# Mutating a helical minibinder against a Symploca transposase family protein

The target is a transposase family protein from an unclassified Symploca, possibly a single domain of it: MKTISVPFTTEVISNNQVSSVEQTEAGELIIGIEAILSDLYQPIQETKQYPFEISDTYTVMVQELGLPNQKVRYKVAVKQCYFIDGNNLKHHFNWPVKGLSLRLGISEAVIYKMIYFLQNTNLSFVEISNLLNDLYQVKPCAGVLNFMQANYLR

The starting design is a 67-residue minibinder: SEYVKALKELFRLVNKVKAAKTKKDGFKALRELLKFIKENMEKGSPSWIQYIGLVKKFAREIEGLPN

Structure prediction before any mutation:
């Protein structure tokens, strides 16, 4: 076979480091993702002035737009960091991972797709969630639904 | 599997383009990525459209690298 089908979004792949690619026994695709840590991509102004240190790393699973026959998730290595300012005060932050909502456990592409359906259909949030599951194998949690209601209902 | 091997190669090539520090290295890596897309993705498919778009984005960025 000469052709492959890949996840639709390139933002996550292009702006982050891909560290692994795995397929589970159930056929789910899991792509390891971590932020590119460089001076050009610093998340706060103060880290340009003060060197930062990585204090811990932990894993978050994030859902991505898949295909009807291919579930896709990111295994995200989140870097917990800190710096010490000129007043000897410690400041903690997580290095951002572009294209993802770690809090919501979904990619920005999923969020934009939900917004698209909210703006272009009369479907309820539950109906949109079911549609995402059927077309893209994404099951947004209750927290996503609450976020969408708070920010995009009128 | 052959699918996972193909994805690993795709992402290795994407990473290689991002790691380039000169125009010469950048366009060399980009040509390899474009060849992979042409050989492995159906022309006009959603994947092909997105990754051709990424190649165009990378080309613009590589023009900004030192020679």
């Amino acid at each position: 076979m000469k052709t492959i089908s890949v996840p639709f979004t390139t933002e996550v792949i292009s702006n982050n480091q891909v560290s692994s690619v795995e397929q589970t026994e159930a056929g789910e695709l899991i792509i390891g993702i971590e932020a590119i840590l460089s001076d050009l991509y610093q998340p706060i102004q103060e880290t340009k002035q003060y060197p930062f240190e990585i204090s811990d790393t932990y894993t978050v699973m994030v859902q991505e737009l898949g295909l009807p026959n291919q579930k896709v998730r990111y295994k995200v290595a989140v870097k917990q960091c800190y710096f010490i300012d000129g007043n000897n005060l410690k400041h903690h932050f997580n290095w951002p991972v572009k294209g993802l909502s770690l809090r919501l456990g979904i990619s920005e592409a999923v969020i934009y797709k939900m917004i698209y359906f909210l703006q272009n259909t009369n479907l309820s949030f539950v109906e949109i969630s079911n549609l995402l599951n059927d077309l893209y194998q994404v099951k947004p949690c209750a927290g996503v639904l609450n976020f969408m209601q708070a920010n995009y209902l009128r | 599997s052959e699918y996972v091997k193909a994805l690993k190669e795709l992402f290795r090539l994407v990473n290689k383009v991002k790691a380039a520090k000169t125009k010469k290295d950048g366009f060399k890596a980009l040509r390899e990525l474009l060849k992979f897309i042409k050989e492995n993705m159906e022309k006009g498919s959603p994947s092909w459209i997105q990754y051709i778009g990424l190649v165009k984005k990378f080309a613009r960025e590589i023009e900004g690298l030192p020679n």

The site lies near the target's N-terminus. It combines an extended loop (I4 to T9), a short helix (T10 to N15) and strands bearing V18, V21, Q23, L29 and I31, so it offers both hydrophobic side chains and exposed backbone. The binder meets it mainly with helices 1 and 3, while helix 2 contacts target I4.

All structures and binding outcomes here are predicted, not measured. Each variant is compared with the parent sequence, meaning the best design up to that point.

## L10F/S47G

Binder L10, in helix 1, grazes target V6. Binder S47, in helix 3, packs against V6 and hydrogen-bonds to its backbone. If L10F/S47G is engineered into this binder, the target is predicted to find it a looser partner.

Neither new residue keeps a steady contact, although binder Q50 gains packing on target T10. Losing the serine's hydrogen bond is a plausible cost, but the phenylalanine may also fit poorly. The parent sequence stays.

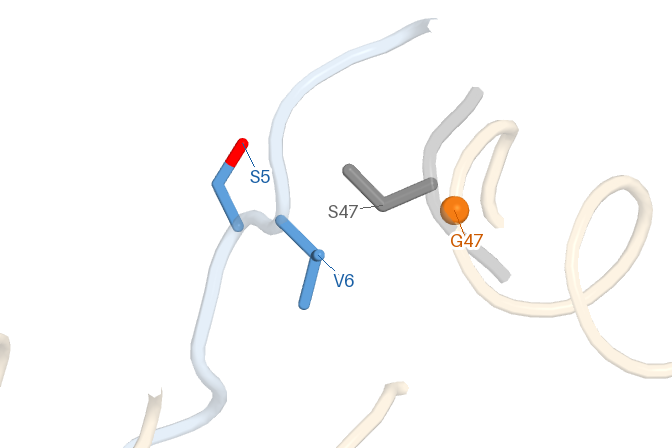
S47G near target S5 and V6, with the old side chain in gray, the new one in orange and target residues in blue. Throughout, dashed lines are the polar contacts of just the one model drawn; the discussion ignores those that don't recur across predictions.

## K18Q

Binder K18, in helix 1, hydrogen-bonds to the backbone of target I13 and N16. With glutamine here, binding is expected to increase relative to the parent sequence.

Q18 keeps those bonds, adds one to the backbone of target S14 and packs on target I36. Binder Y51 also gains packing on target I13. An amide can both donate and accept hydrogen bonds, and costs less to bury than a charge, which probably suits this stretch of backbone. K18Q is carried forward.

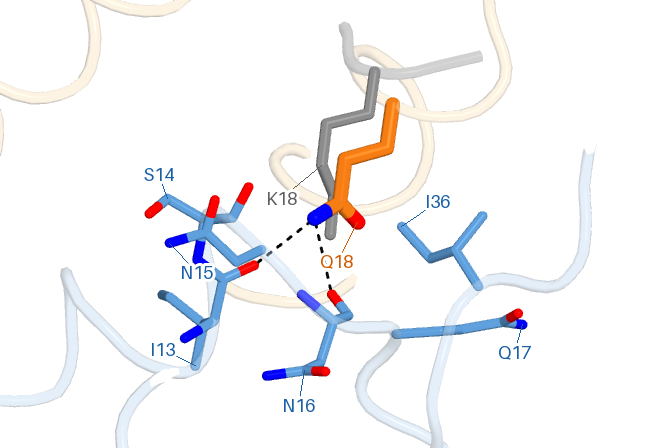
K18Q with target I13, S14, N16 and I36.

## N15E/L54V

Binder N15, in helix 1, hydrogen-bonds to the backbone of target V18, while L54, in helix 3, packs on target S14. Once N15E/L54V is in the sequence, predicted affinity is much lower.

E15 bonds to target Q17 instead, and V54 packs on target T10 and S14. Binder Q18 and Y51 lose their contacts with target I13. The lost V18 bond may matter, and valine favors helices less than leucine does, but the effects cannot be separated. Neither mutation is kept.

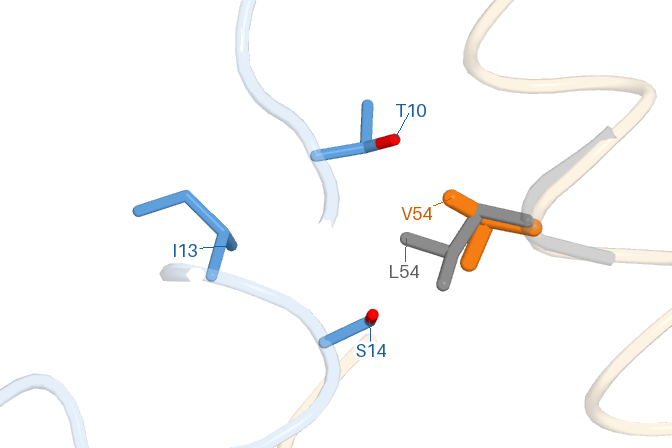
L54V with target T10, I13 and S14.

## V4A

Binder V4, early in helix 1, packs on target Q23. After V4A, the model suggests that the binder holds on more loosely.

Alanine only brushes target V21, Q23 and L29, and binder V14 loses its packing on target I13. A methyl group seems too small to fill the space against the strands. Valine stays.

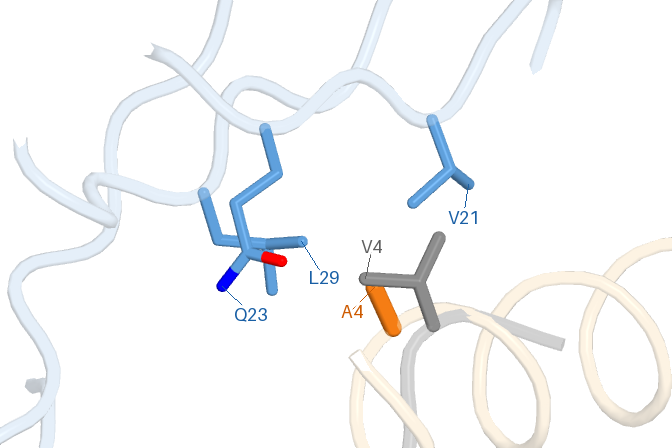
V4A with target V21, Q23 and L29.

## G53A/K57R

Both positions lie in binder helix 3. G53 has no steady target contact, and K57 makes only glancing contact with target S14 and N15. Computed affinity following G53A/K57R turns out higher.

R57 hydrogen-bonds to target S14, including its backbone, and to target N15, while binder Q18 gives up its bond to target I13. Arginine's broad guanidinium group is well suited to bridging neighboring acceptors. A53 makes no steady contact but may stiffen the helix, so either mutation could contribute. Both join K18Q in the parent sequence.

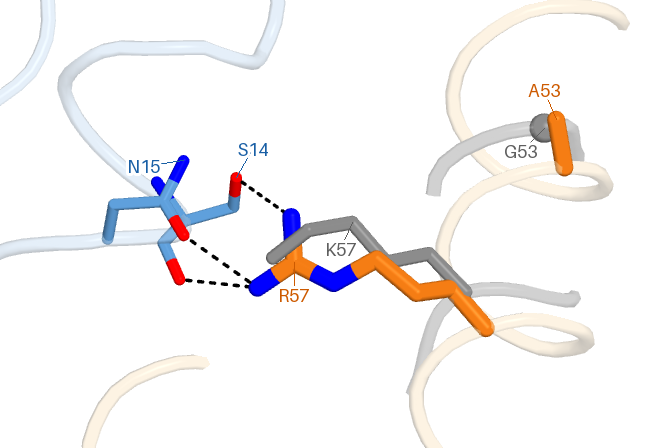
K57R and G53A with target S14 and N15.

## K8A

Binder K8, in helix 1, packs on target V21. With K8A, predicted binding comes out about equal to that of the parent sequence.

Alanine still packs on V21, suggesting that the contact needs only the base of the side chain. The mutation is not adopted.

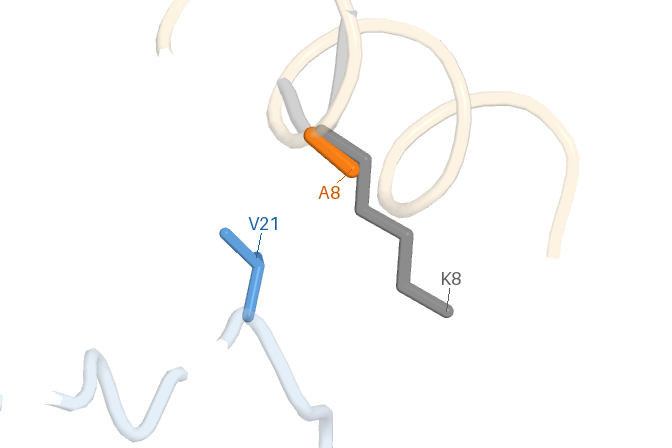
K8A beside target V21.

## K43E/G64E

Neither binder K43, in a loop, nor G64, in helix 3, has a steady target contact. If K43E/G64E is built in, the target should find the binder an essentially unchanged partner, according to the prediction.

The glutamates make no steady contact either, so the added negative charge probably sits too far away to matter. The parent sequence is retained.

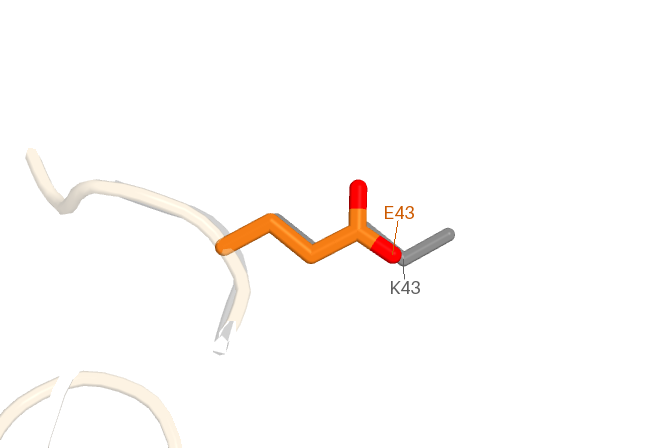
K43E, with no target residue close enough to be drawn.

## L65I

Binder L65 lies in the C-terminal loop, without steady target contact. For the L65I variant, binding is expected to stay level with the parent sequence.

Isoleucine likewise stays out of the interface, which probably explains why its different branching has little effect. Leucine remains.

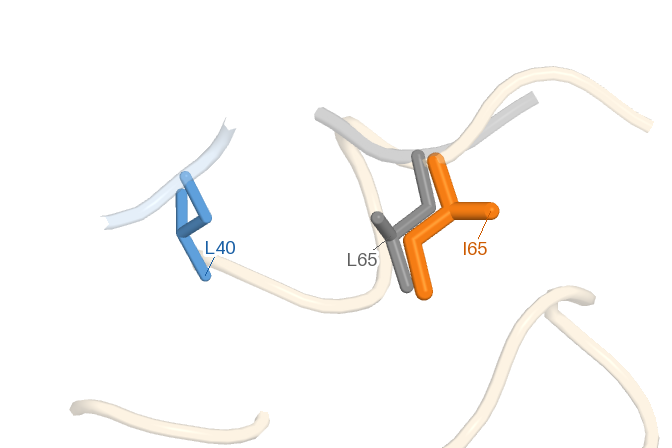
L65I with target L40.

## L10V/E42Y

Binder L10 lightly touches target V6, and the binder's loop residue E42 lightly touches target T3. Once L10V/E42Y is in the sequence, modelled affinity is far lower.

Y42 packs on T3, while V10 has no steady contact. These small changes do not explain so large a drop. Both variants that replace L10 fare worse, hinting that leucine supports the binder's own fold, but each carries a second mutation. The pair is discarded.

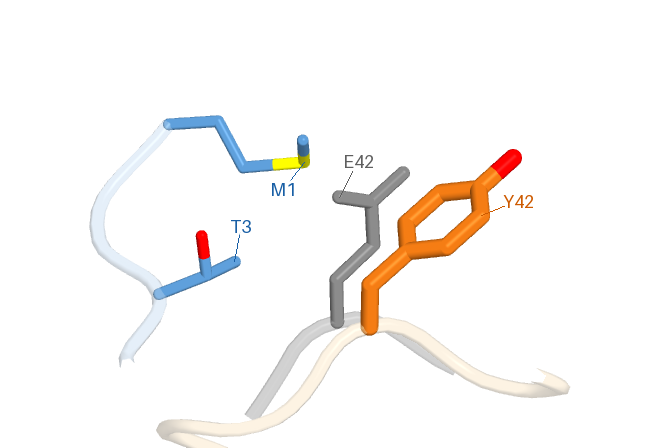
E42Y with target M1 and T3.

## Q18D

Binder Q18 now hydrogen-bonds to the backbone of target S14 and N16 and packs on target I36. After Q18D, the binder is predicted to bind more loosely.

D18 barely reaches S14, and binder R57 loses its bonds to the S14 backbone and to target N15. Aspartate is shorter than glutamine or lysine and, when charged, cannot donate a hydrogen bond. Reach and a donor group therefore both seem useful here. Glutamine stays.

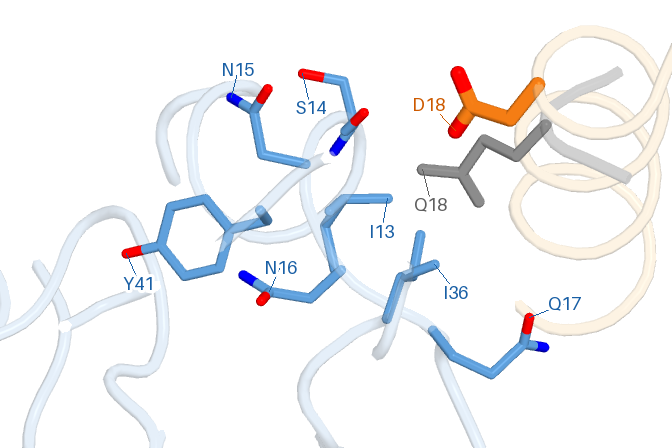
Q18D with target S14, N15, N16 and I36.

## E42Q

Binder E42 sits at the edge of the site, just grazing target T3. Predicted affinity following E42Q turns out about the same.

Glutamine grazes T3 too, so the negative charge appears to contribute little. The parent sequence is unchanged.

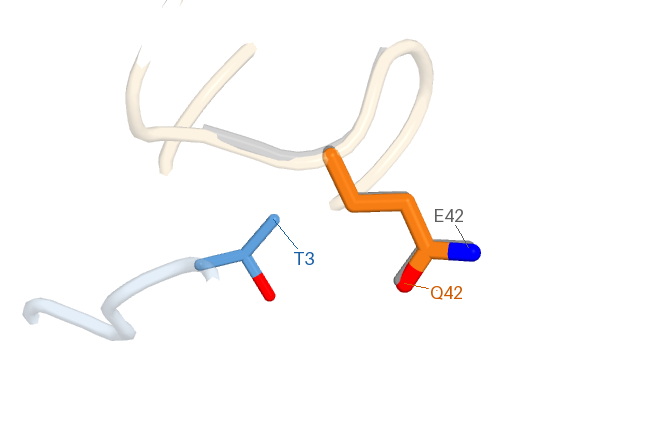
E42Q beside target T3.

## K8A/K43E

This variant combines two earlier mutations, at binder K8, which packs on target V21, and binder K43, which has no steady contact. With K8A/K43E, computed binding roughly matches the parent sequence.

A8 keeps the packing and E43 stays clear of the target. Neither lysine's charge seems necessary, and the pair is not carried forward.

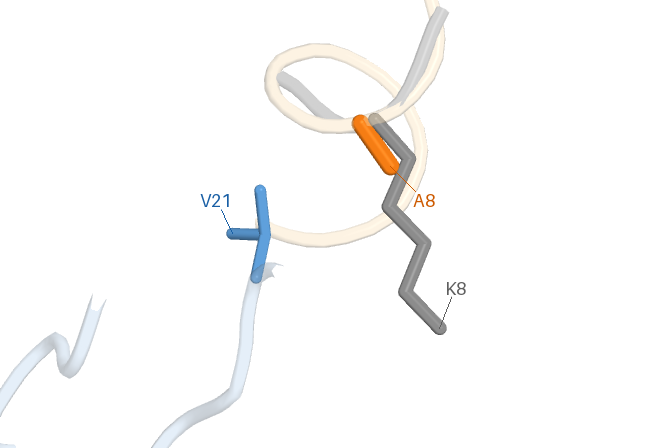
K8A and target V21.

## E39K

Binder E39, in helix 2, brushes target M1. If E39K is introduced, the target is predicted to hold the binder about as tightly as before.

Lysine has no steady contact, suggesting that the original touch is worth little. E39 is retained.

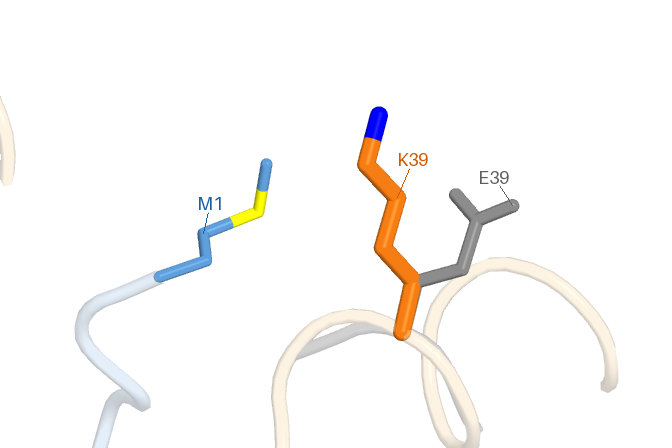
E39K near target M1.

## E42K

Here the charge of binder E42, which skims target T3, is reversed. For this variant, binding is expected to remain level with the parent sequence.

K42 skims T3 in turn. With glutamate, glutamine and lysine performing alike, this position appears indifferent to charge. The parent sequence stays.

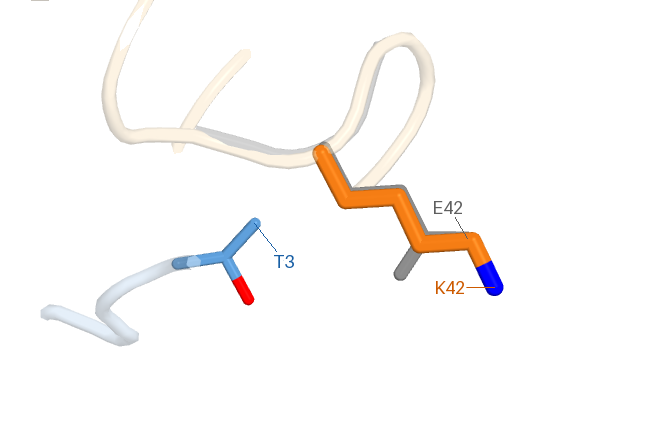
E42K beside target T3.

## E39Q

Binder E39, in light contact with target M1, is replaced by its neutral amide. Once E39Q is in the sequence, predicted affinity is essentially unchanged.

Q39 keeps the faint contact. Together with E39K, this suggests another position where charge hardly matters. The mutation is set aside.

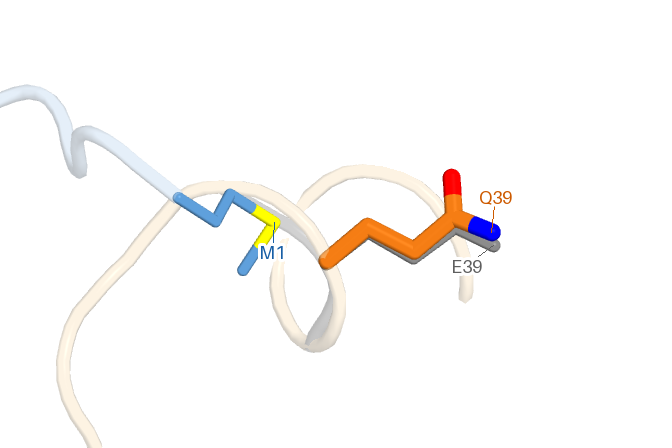
E39Q near target M1.

## S47R

Binder S47 hydrogen-bonds to the backbone of target V6. After S47R, the binder is modelled as binding much more loosely.

Yet arginine bonds to the backbone of target V6, P7 and F8 and packs on V6 and F8, so the contacts alone do not explain the loss. One possibility is that a bulky, charged group is costly to fit against this loop, whereas serine makes the bond that glycine lacks while taking little room. Serine stays.

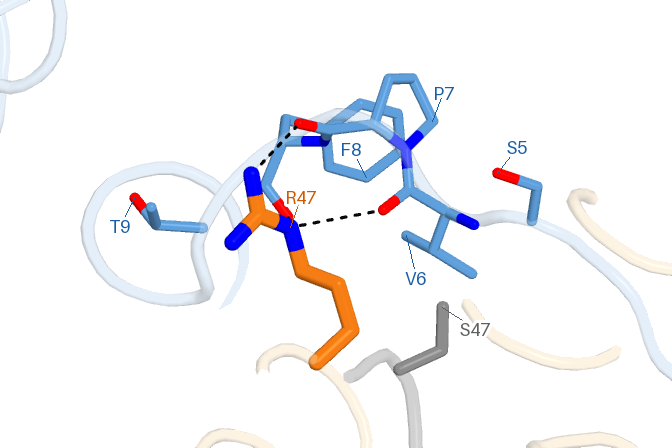
S47R with target V6, P7 and F8.

## F11G/E42M

Binder F11, in helix 1, packs among target F8, I13, V18, V21 and I31, while binder E42 only grazes target T3. Computed affinity following F11G/E42M turns out far lower.

G11 retains just a faint contact with V18, and M42 still grazes T3. Binder L10 and S47 gain packing on target V6, evidently too little to compensate. Removing the ring empties a hydrophobic pocket, and glycine can loosen a helix. That is the likelier cause, though neither mutation is tested alone. Both are dropped.

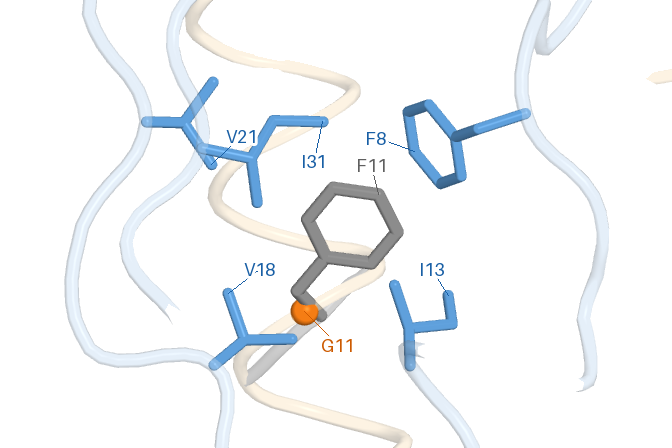
F11G with target F8, I13, V18, V21 and I31.

## L7K

Binder L7, in helix 1, packs on target V21 and L29. With L7K, predicted binding comes out far weaker than for the parent sequence.

The complex can no longer be modelled with confidence, so the lysine's contacts are unknown. Placing a charge against these nonpolar side chains probably disrupts the hydrophobic center of the interface. Leucine stays.

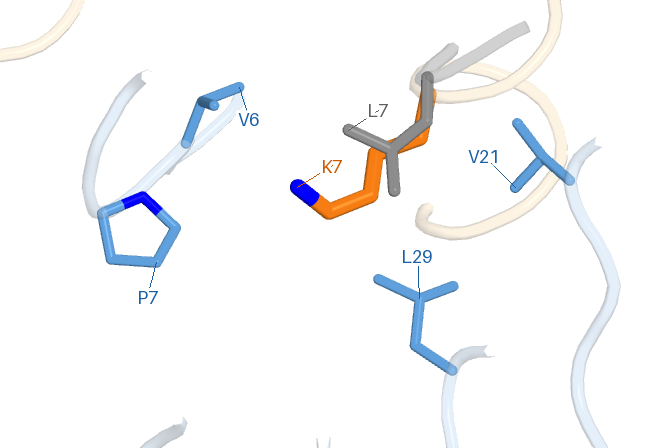
L7K with target V6, P7, V21 and L29.

## The final design

The best design carries K18Q/G53A/K57R: SEYVKALKELFRLVNKVQAAKTKKDGFKALRELLKFIKENMEKGSPSWIQYIALVKRFAREIEGLPN

It is predicted to bind far better than the starting design, and its interface is modelled with confidence.

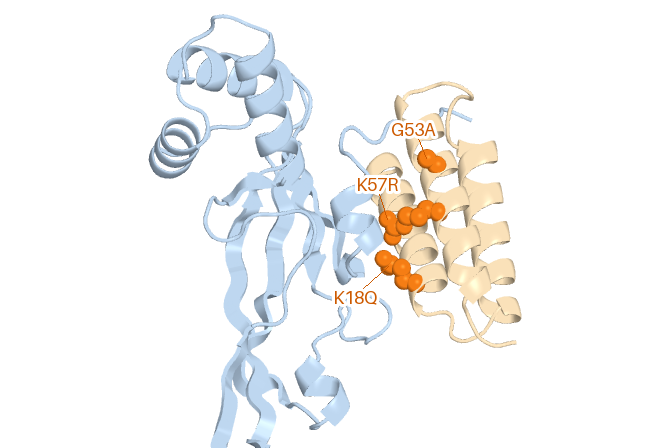
The final complex, with the target in pale blue, the binder in pale orange and the side chains that differ from the start as orange spheres.

## What this target wants from a binder

The predictions favor a hydrophobic face on binder helix 1: valine at 4 against target V21 and Q23, leucine at 7 against target V21 and L29, and a large nonpolar group such as phenylalanine at 11. Binder Y3, A6, F36, N40 and M41 gather around target I4, and Y51 packs on target V6, T10 and I13, although none of these binder positions is varied.

Around that core, the predictions favor side chains that hydrogen-bond to exposed target backbone. Glutamine at binder position 18 reaches target S14 and N16, and a small serine at 47 reaches target V6. Arginine at 57, supported only in combination with A53, engages target S14 and N15. Binder L10, N15 and L54 are safest left alone, though the evidence comes from paired mutations.

The changes to avoid, on these predictions, are shrinking binder positions 4 or 11, lysine at 7, aspartate at 18 and arginine at 47. Positions 8, 39, 43, 64 and 65 tolerate the substitutions tried, as does 42 for glutamine and lysine, but none of those changes improves predicted binding.